How does an antibody hold on to a surface where acidic side chains lie among hydrophobic strand residues and exposed backbone? Covering the greasy parts pays, but every polar group that loses its water needs a new partner. That was the problem posed by this site on a DUF2283 domain-containing protein from Nocardioidaceae.

The target sequence, possibly a single domain of the protein: MTYDSEANAAYVYLIDSIAPGQVASTQVADIPLDMASINVDFDADDRVLGIEILGVDRILRAETVDAAQDITGHD

The starting antibody Fv: VH: EVQLVESGGGLVQPGGSLRLSCAASGYNFTDLVLNWVRQAPGKGLEWVGWIDAGTGETTYAADFKRRFTFSLDTSKSTAYLQMNSLRAEDTAVYYCAKDVTRLSTGQSPRPVWGQGTLVTVSS VL: DIQMTQSPSSLSASVGDRVTITCSASQDISKYLNWYQQKPGKAPKVLIYFGKILLSGVPSRFSGSGSGTDFTLTISSLQPEDFATYYCQQDYSDPYTFGQGTKVEIK

Co-folded model of the target and the binder:
């Protein structure tokens, strides 16, 4: 799992890496979250590529975030 | 840390030309999609277009397509906006900006805006 | 092109007031809606993306809601530093159009 503290966002990869253009669709979880979102990315064959977690400070435990690879300001 | 710095604004006569620069730092430049946005004095924000610094692909809002051209100098981590046949209505502060990106690409999703550069088109 | 309509165009409010700004899209934009704050002589600053996600460092008195065509920015208790112009922008499809802006002034 990667994490960016400035964007308040995390990503759980279900494959080793995601190539540009590989995400064909994104489904937003129908959950009444306040200022947070859970989104699932699919390839063109409707296979799950990964899970995007927005509003990390609202919905992830600190220990989960601490275990993530921090990519804040990554370049 | 990511930064975008615009330059090249100034006073130009109607019908003239001007090239704006957007210098990027703190990023892998070829990973960026850079937007140009302008704001006329006392007016709202207007999207001009974007350039993909990796592929060179461009998109322009219809009003600018014939007069404005984006380009890159990858060795300087800089994008350019070439403005031709300038009119008084082109008077504005011009911003370059990185939009929100997908964390799935391994990049920071955080949007970044430069400070802007003023272009004045006046006789 | 997707047209973005903000309401109101301006408002006057006192420190401590609850302020609500609305933004309507001419077609469904899902949750691809950003909110900006701009102070005079400064570049716009993104407060909220994806309809309701606060960027780091944005005070918790700011909140966003909505999906599809109707979106709301709320400031729960207005502070002196919040007097600014606010813009919505869709990033669903290019051209990435902005609302006309809402000026929040001190009463």
């Amino acid at each position: 799992m990667t994490y960016d503290s400035e964007a308040n966002a995390a990503y759980v990869y279900l494959i080793d890496s995601i190539a540009p253009g590989q995400v064909a669709s994104t489904q937003v979880a129908d959950i009444p979250l306040d200022m947070a979102s859970i989104n699932v990315d699919f390839d063109a064959d409707d296979r799950v590529l990964g899970i995007e977690i927005l509003g990390v400070d609202r919905i992830l435990r600190a220990e989960t975030v601490d275990a993530a690879q921090d990519i804040t300001g990554h370049d | 840390e990511v930064q975008l710095v615009e330059s090249g604004g100034g006073l130009v006569q109607p019908g003239g030309s001007l090239r704006l620069s957007c210098a990027a730092s703190g990023y892998n430049f070829t990973d960026l999609v850079l937007n140009w946005v302008r704001q006329a004095p006392g007016k709202g924000l207007e999207w001009v277009g974007w350039i993909d610094a990796g592929t060179g692909e461009t998109t322009y809002a219809a009003d600018f397509k014939r007069r404005f051209t984006f380009s890159l100098d990858t060795s300087k981590s800089t994008a350019y906006l070439q403005m031709n046949s300038l009119r008084a209505e082109d008077t504005a502060v011009y911003y370059c900006a990185k939009d929100v990106t997908r964390l799935s690409t391994g990049q920071s999703p955080r949007p970044v805006w430069g400070q802007g550069t003023l272009v004045t088109v006046s006789s | 092109d997707i047209q973005m309509t903000q309401s109101p165009s301006s408002l006057s409010a006192s420190v401590g007031d609850r302020v609500t700004i609305t933004c309507s899209a001419s077609q469904d934009i899902s949750k691809y809606l950003n909110w900006y704050q701009q102070k005079p002589g400064k570049a716009p600053k993104v407060l909220i993306y994806f309809g309701k996600i606060l960027l780091s460092g944005v005070p918790s008195r700011f909140s966003g809601s909505g999906s599809g065509t109707d979106f709301t920015l709320t400031i729960s208790s207005l502070q002196p530093e919040d007097f600014a112009t606010y813009y919505c922008q869709q990033d669903y499809s290019d051209p990435y159009t902005f609302g006309q802006g809402t000026k929040v002034e001190i009463k």

Nothing here was measured; the structures and binding effects are all computational predictions. Residues are numbered sequentially along each chain, and each mutant was compared with the parent, meaning the best design up to that point.

Light-chain L54M gave a binder predicted to be on par with the parent. In CDR-L2, either side chain rested against target Met35 while the backbone hydrogen-bonded to target Asn8. Heavy-chain Gly106 gained a backbone hydrogen bond to target Tyr13, with no evident benefit.

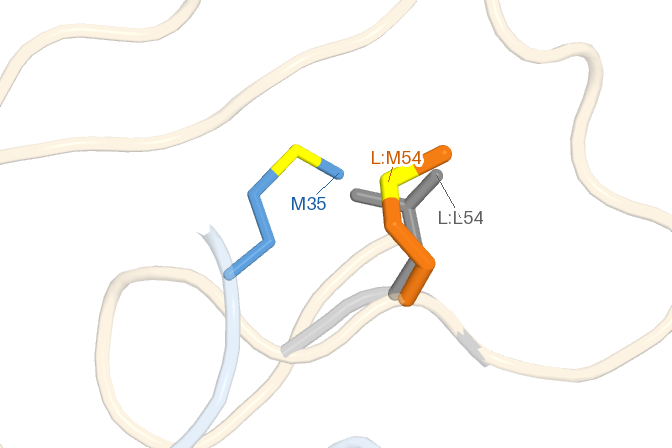
Light-chain L54M beside target Met35, with the old side chain gray, the new one orange and the target blue, as in all the close-ups. Only one of the repeated predictions is pictured each time, with dashes for its possible hydrogen bonds; the text follows the consensus of the predictions, so the two can differ.

The heavy-chain Q107M swap was neutral for predicted affinity. This CDR-H3 glutamine only grazed target Ile71, and methionine brushed Ile71 and Asp75, probably burying too little to matter.

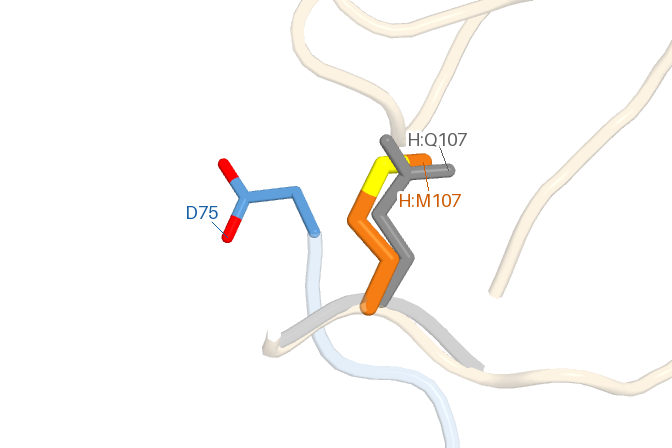
Heavy-chain Q107M near target Asp75.

When heavy-chain R102S was introduced, modelled binding held steady. The CDR-H3 arginine had formed salt bridges with target Asp41 and Glu52 and a hydrogen bond to Thr26; serine offered only a hydrogen bond to Glu52. Neighboring loop residues gained contacts with target Ile18, Pro20 and Tyr13, which may have compensated.

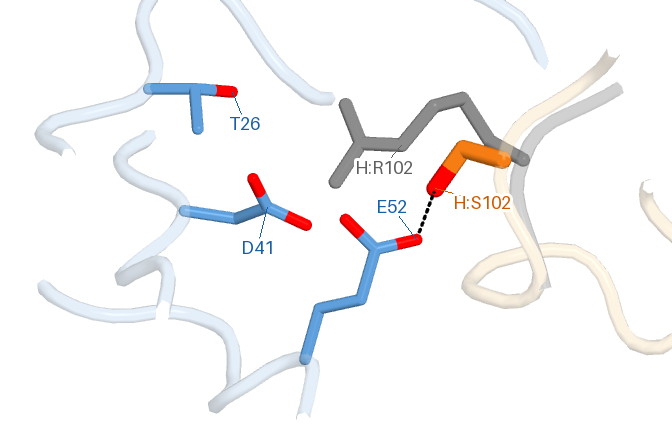
Heavy-chain R102S with target Thr26, Asp41 and Glu52.

Heavy-chain S104M was expected to bind about as well as the parent. Methionine kept serine's contact with target Tyr11 and backbone bond to Tyr13, and added packing against Tyr13 and Ile18. However, heavy-chain Leu103 lost its own backbone bond to target Tyr13, perhaps cancelling the gain.

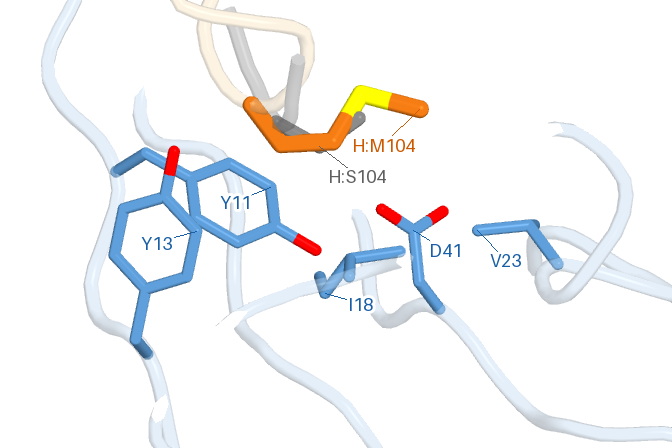
Heavy-chain S104M among target Tyr11, Tyr13 and Ile18.

The light-chain F50N swap reduced predicted affinity. The CDR-L2 phenylalanine had lain across target Val28, Ser37, Asn39 and Leu54, whereas asparagine hardly reached Leu54. A small polar amide apparently could not replace a broad ring on this strand surface.

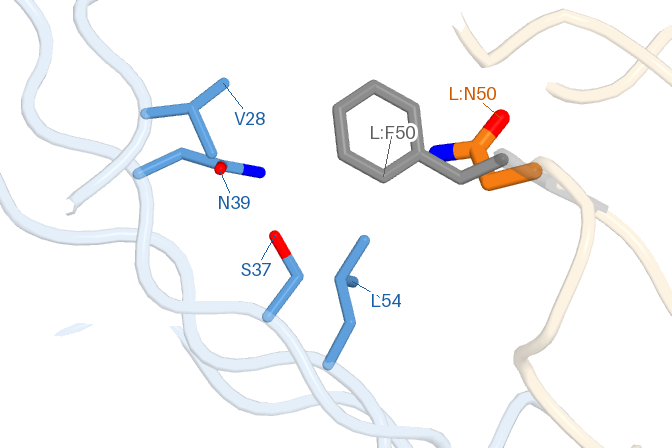
Light-chain F50N facing target Val28, Ser37, Asn39 and Leu54.

With heavy-chain D99F, computed binding improved, and this mutant replaced the starting design as the parent. Neither residue, at the base of CDR-H3, touched the target consistently, so direct contacts did not explain the gain. Elsewhere, heavy-chain Val2 met target Asp75, and heavy-chain Gly106 bonded to target Tyr13, although that bond had also appeared in neutral mutants. An effect on loop shape was one possibility.

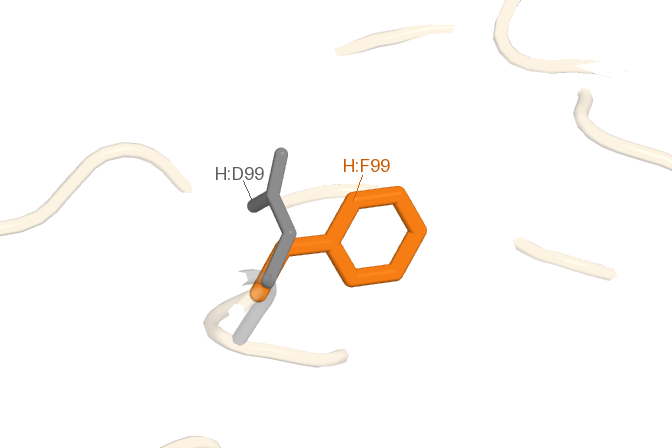
Heavy-chain D99F, with no target residue near enough to draw.

Light-chain F50I made a far poorer binder than the new parent in the prediction. Of the patch the ring had covered, isoleucine retained only target Leu54. Light-chain Ile53 also lost target Gly55, and heavy-chain Val2 lost target Asp75. Together with the asparagine mutant, this suggested that the position needed the ring's breadth as well as its hydrophobicity.

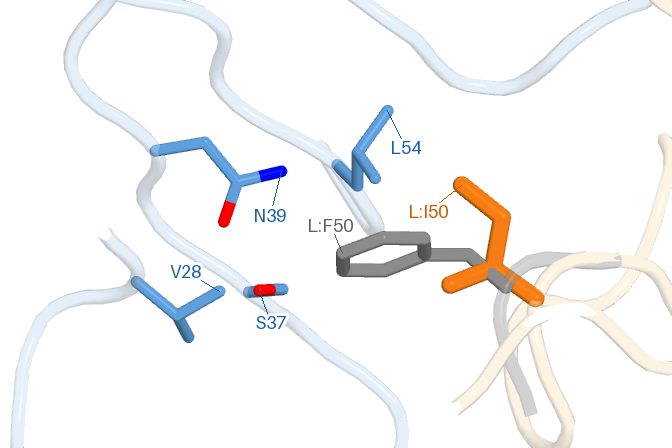
Light-chain F50I facing target Val28, Ser37, Asn39 and Leu54.

The light-chain I53V swap left computed affinity about the same. In CDR-L2, isoleucine had nestled against target Ala36, Leu54 and Gly55. The shorter valine kept only Leu54, so the other contacts seemed dispensable.

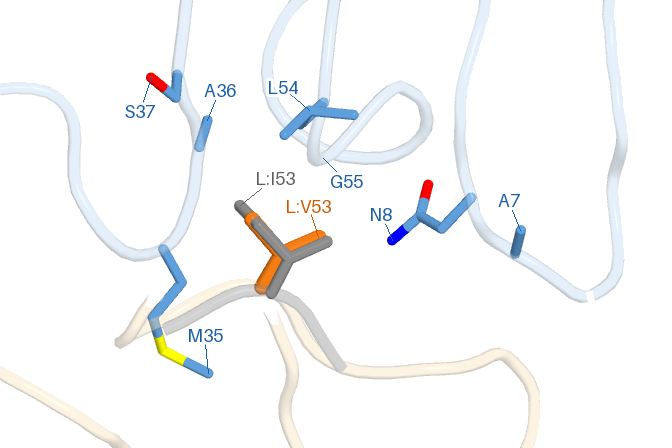
Light-chain I53V near target Ala36, Leu54 and Gly55.

When light-chain I53L was introduced instead, predicted binding declined sharply. The mutant could not be placed reliably on the target, so what became of isoleucine's contacts was unknown. Isoleucine and valine both branch at the beta carbon, while leucine branches farther out, so shape may have mattered more than size.

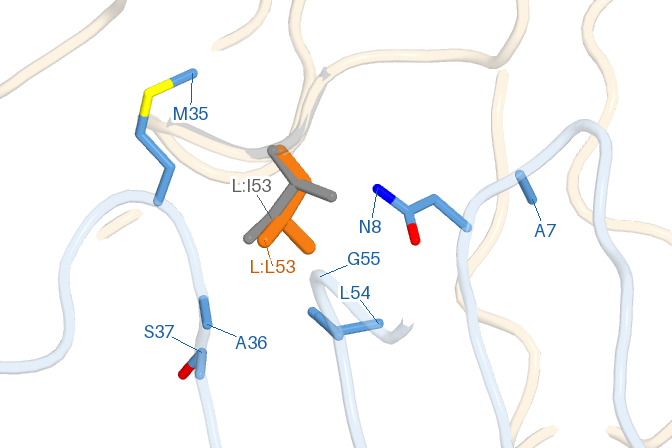
Light-chain I53L, overlaid on the parent's pose, near target Ala36, Leu54 and Gly55.

Heavy-chain S108Y was predicted to bind less well than the parent. The CDR-H3 serine had hydrogen-bonded to target Asp4 and, backbone to backbone, to His74. Tyrosine instead bonded to target Glu6 and leaned on Gly73, while heavy-chain Val2 lost target Asp75. The ring probably carried its hydroxyl too far out to serve the original partner.

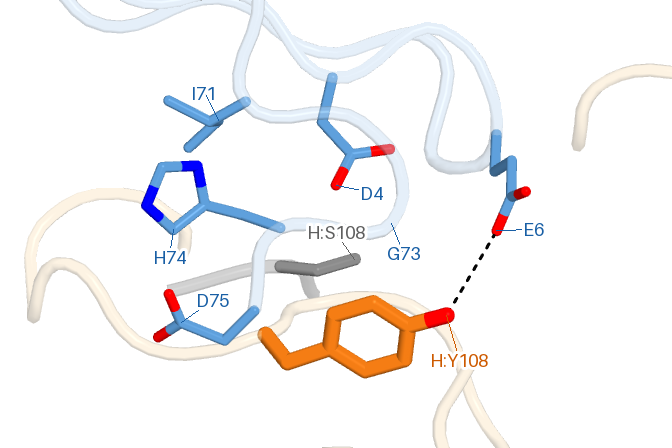
Heavy-chain S108Y with target Asp4, Glu6, Gly73 and His74.

The heavy-chain Q107L swap was neutral for modelled affinity. Glutamine had skimmed target Ile71, His74 and Asp75, and leucine settled against Asp75. A hydrocarbon offers a carboxylate little, which may be why leucine, like methionine, brought no gain.

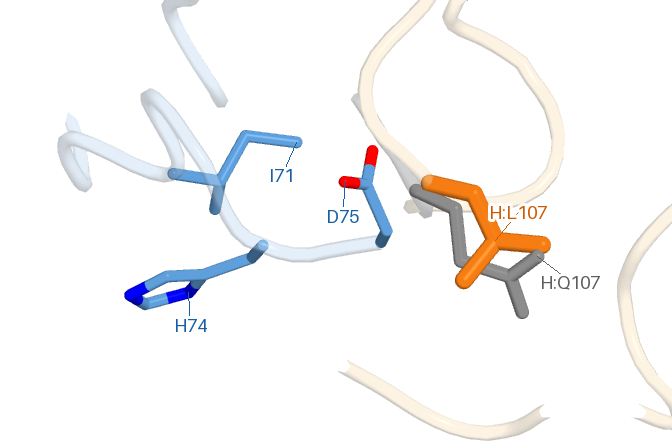
Heavy-chain Q107L beside target Ile71, His74 and Asp75.

With light-chain Y32N, predicted binding held steady. The CDR-L1 tyrosine had made only glancing contact with target Thr26, and asparagine made no lasting contact, so there was apparently little to lose.

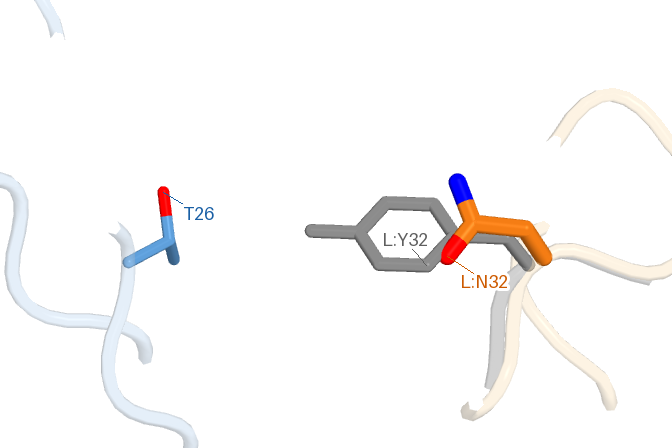
Light-chain Y32N near target Thr26.

Heavy-chain L103W was modelled as a poorer binder than the parent. In CDR-H3, leucine had sat among target Ala9, Ala10, Tyr11 and Ile71. Tryptophan also reached target Thr2, Tyr3, Asp4 and Glu52, but the backbone bond to Tyr13 disappeared, as did the one between heavy-chain Ser108 and target His74. The rigid indole may have won its extra surface by displacing the loop.

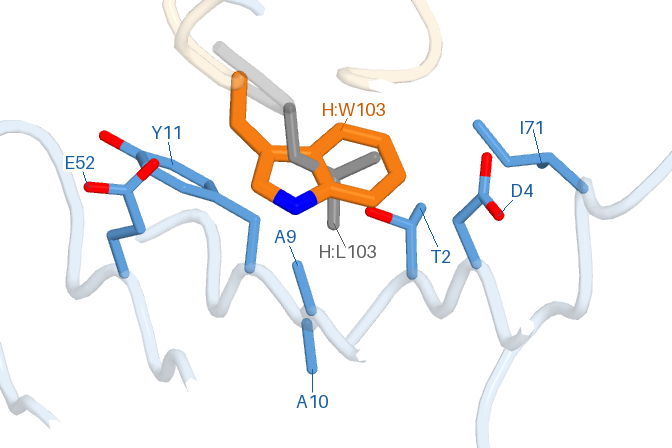
Heavy-chain L103W among target Thr2, Asp4, Ala9, Ala10, Tyr11, Glu52 and Ile71.

The heavy-chain L103M swap enhanced predicted affinity and was carried forward. Methionine reached the same target residues as tryptophan, yet preserved leucine's backbone bond to target Tyr13 and added one to Glu52. A slender, flexible side chain could presumably fill this space without disturbing the backbone.

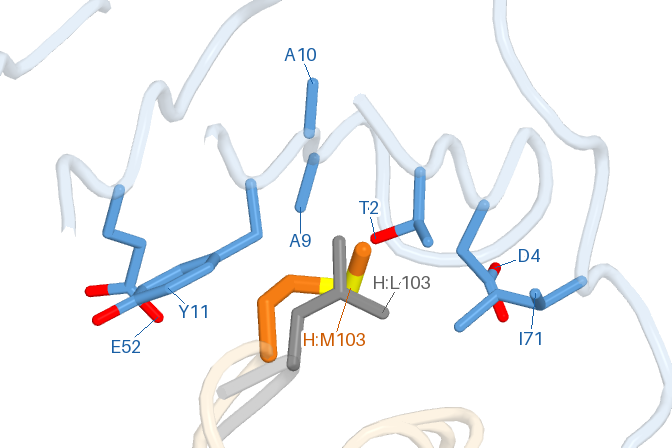
Heavy-chain L103M among target Thr2, Asp4, Ala9, Ala10, Tyr11, Glu52 and Ile71.

When heavy-chain S108G entered this new parent, computed binding declined. Glycine gave up serine's bonds to target Asp4 and His74 and merely brushed Asp4 and Ile71; heavy-chain Ser104 also lost its backbone bond to target Tyr13. Both a larger and a smaller residue had now fared worse, pointing to the value of a precisely placed hydroxyl.

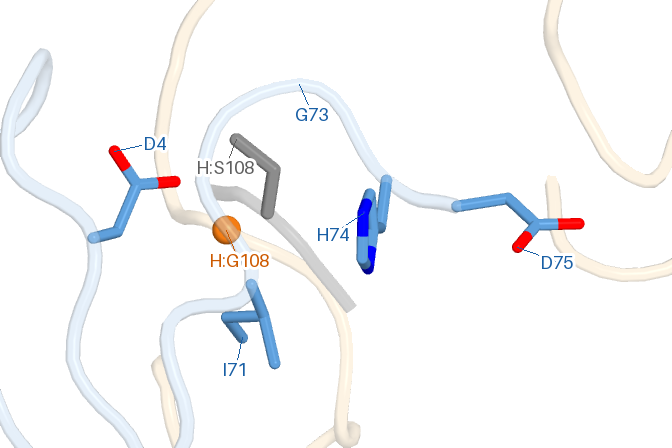
Heavy-chain S108G with target Asp4, Ile71 and His74.

Light-chain K31F was predicted to be a better binder, and it became the parent. Both lysine and phenylalanine at this CDR-L1 position lay against target Val28, so no new partner explained the gain. Plausibly, a nonpolar ring suited the valine better than a flexible, charged chain did.

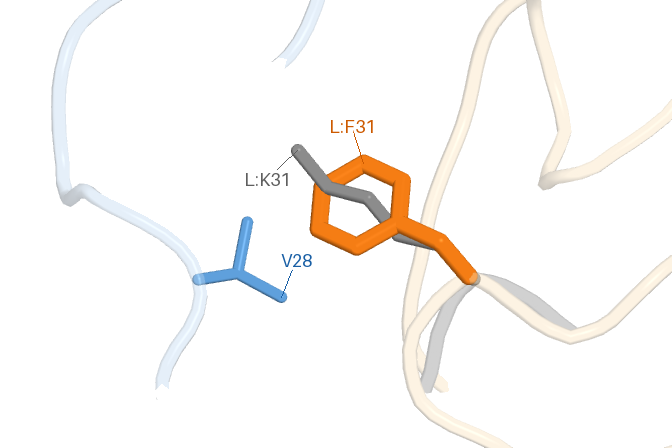
Light-chain K31F against target Val28.

The heavy-chain P109A swap made little difference to expected affinity. The CDR-H3 proline had pressed against target Asp4 and Ala7. Alanine lost that packing but made a backbone hydrogen bond to Asp4, perhaps an even trade allowed by the amide hydrogen that proline lacks.

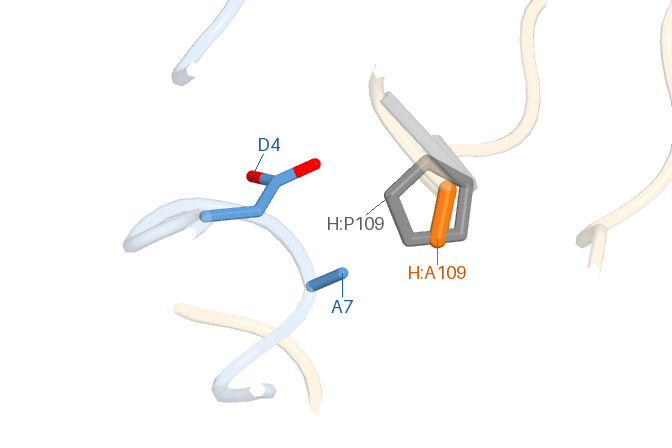
Heavy-chain P109A beside target Asp4 and Ala7.

With heavy-chain R110A, modelled binding declined. The CDR-H3 arginine had lain along target Glu6 and formed a salt bridge with it, whereas alanine touched only target Ala7. Other contacts shifted too, with heavy-chain Tyr27 losing target Asp75 and heavy-chain Ser104 gaining target Ile18. The rearrangement apparently did not repay the lost charge pair.

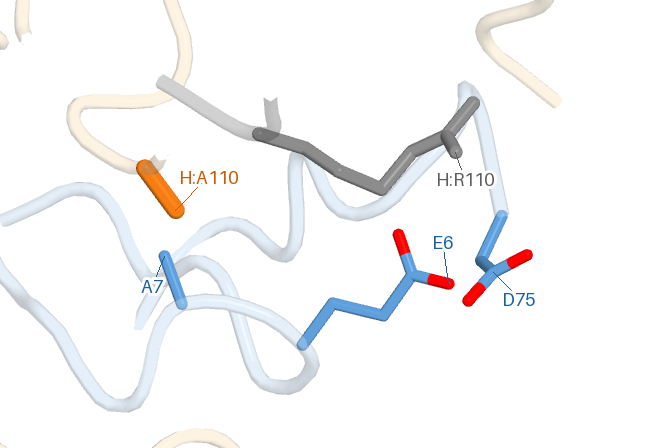
Heavy-chain R110A with target Glu6, Ala7 and Asp75.

The best design combined heavy-chain D99F and L103M with light-chain K31F. It was predicted to bind far better than the starting antibody, and its interface was modelled with confidence.

Its sequence: VH: EVQLVESGGGLVQPGGSLRLSCAASGYNFTDLVLNWVRQAPGKGLEWVGWIDAGTGETTYAADFKRRFTFSLDTSKSTAYLQMNSLRAEDTAVYYCAKFVTRMSTGQSPRPVWGQGTLVTVSS VL: DIQMTQSPSSLSASVGDRVTITCSASQDISFYLNWYQQKPGKAPKVLIYFGKILLSGVPSRFSGSGSGTDFTLTISSLQPEDFATYYCQQDYSDPYTFGQGTKVEIK

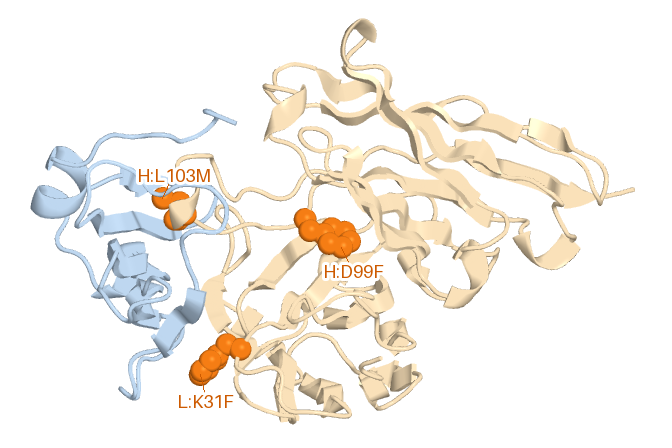
The final complex, with the target pale blue, the binder pale orange and the side chains changed by D99F, L103M and K31F as orange spheres.

So what did this target want? On the light chain, the predictions favored aromatic rings around target Val28, supplied by Phe31 and Phe50, and a beta-branched residue at position 53 against target Leu54. On the heavy chain, they favored a flexible methionine at 103 that preserved backbone hydrogen bonds, a serine at 108 for target Asp4, and an arginine at 110 for target Glu6. They also preferred phenylalanine to aspartate at heavy-chain 99, apparently for indirect reasons.

Heavy-chain 102, 104, 107 and 109 and light-chain 32 and 54 tolerated the swaps tried, even though the swap at 102 removed salt bridges. The changes to avoid, by these predictions, were losing the ring at light-chain 50, moving the branch at light-chain 53, putting rigid bulk at heavy-chain 103, and removing the heavy-chain side chains that partnered target Asp4 and Glu6.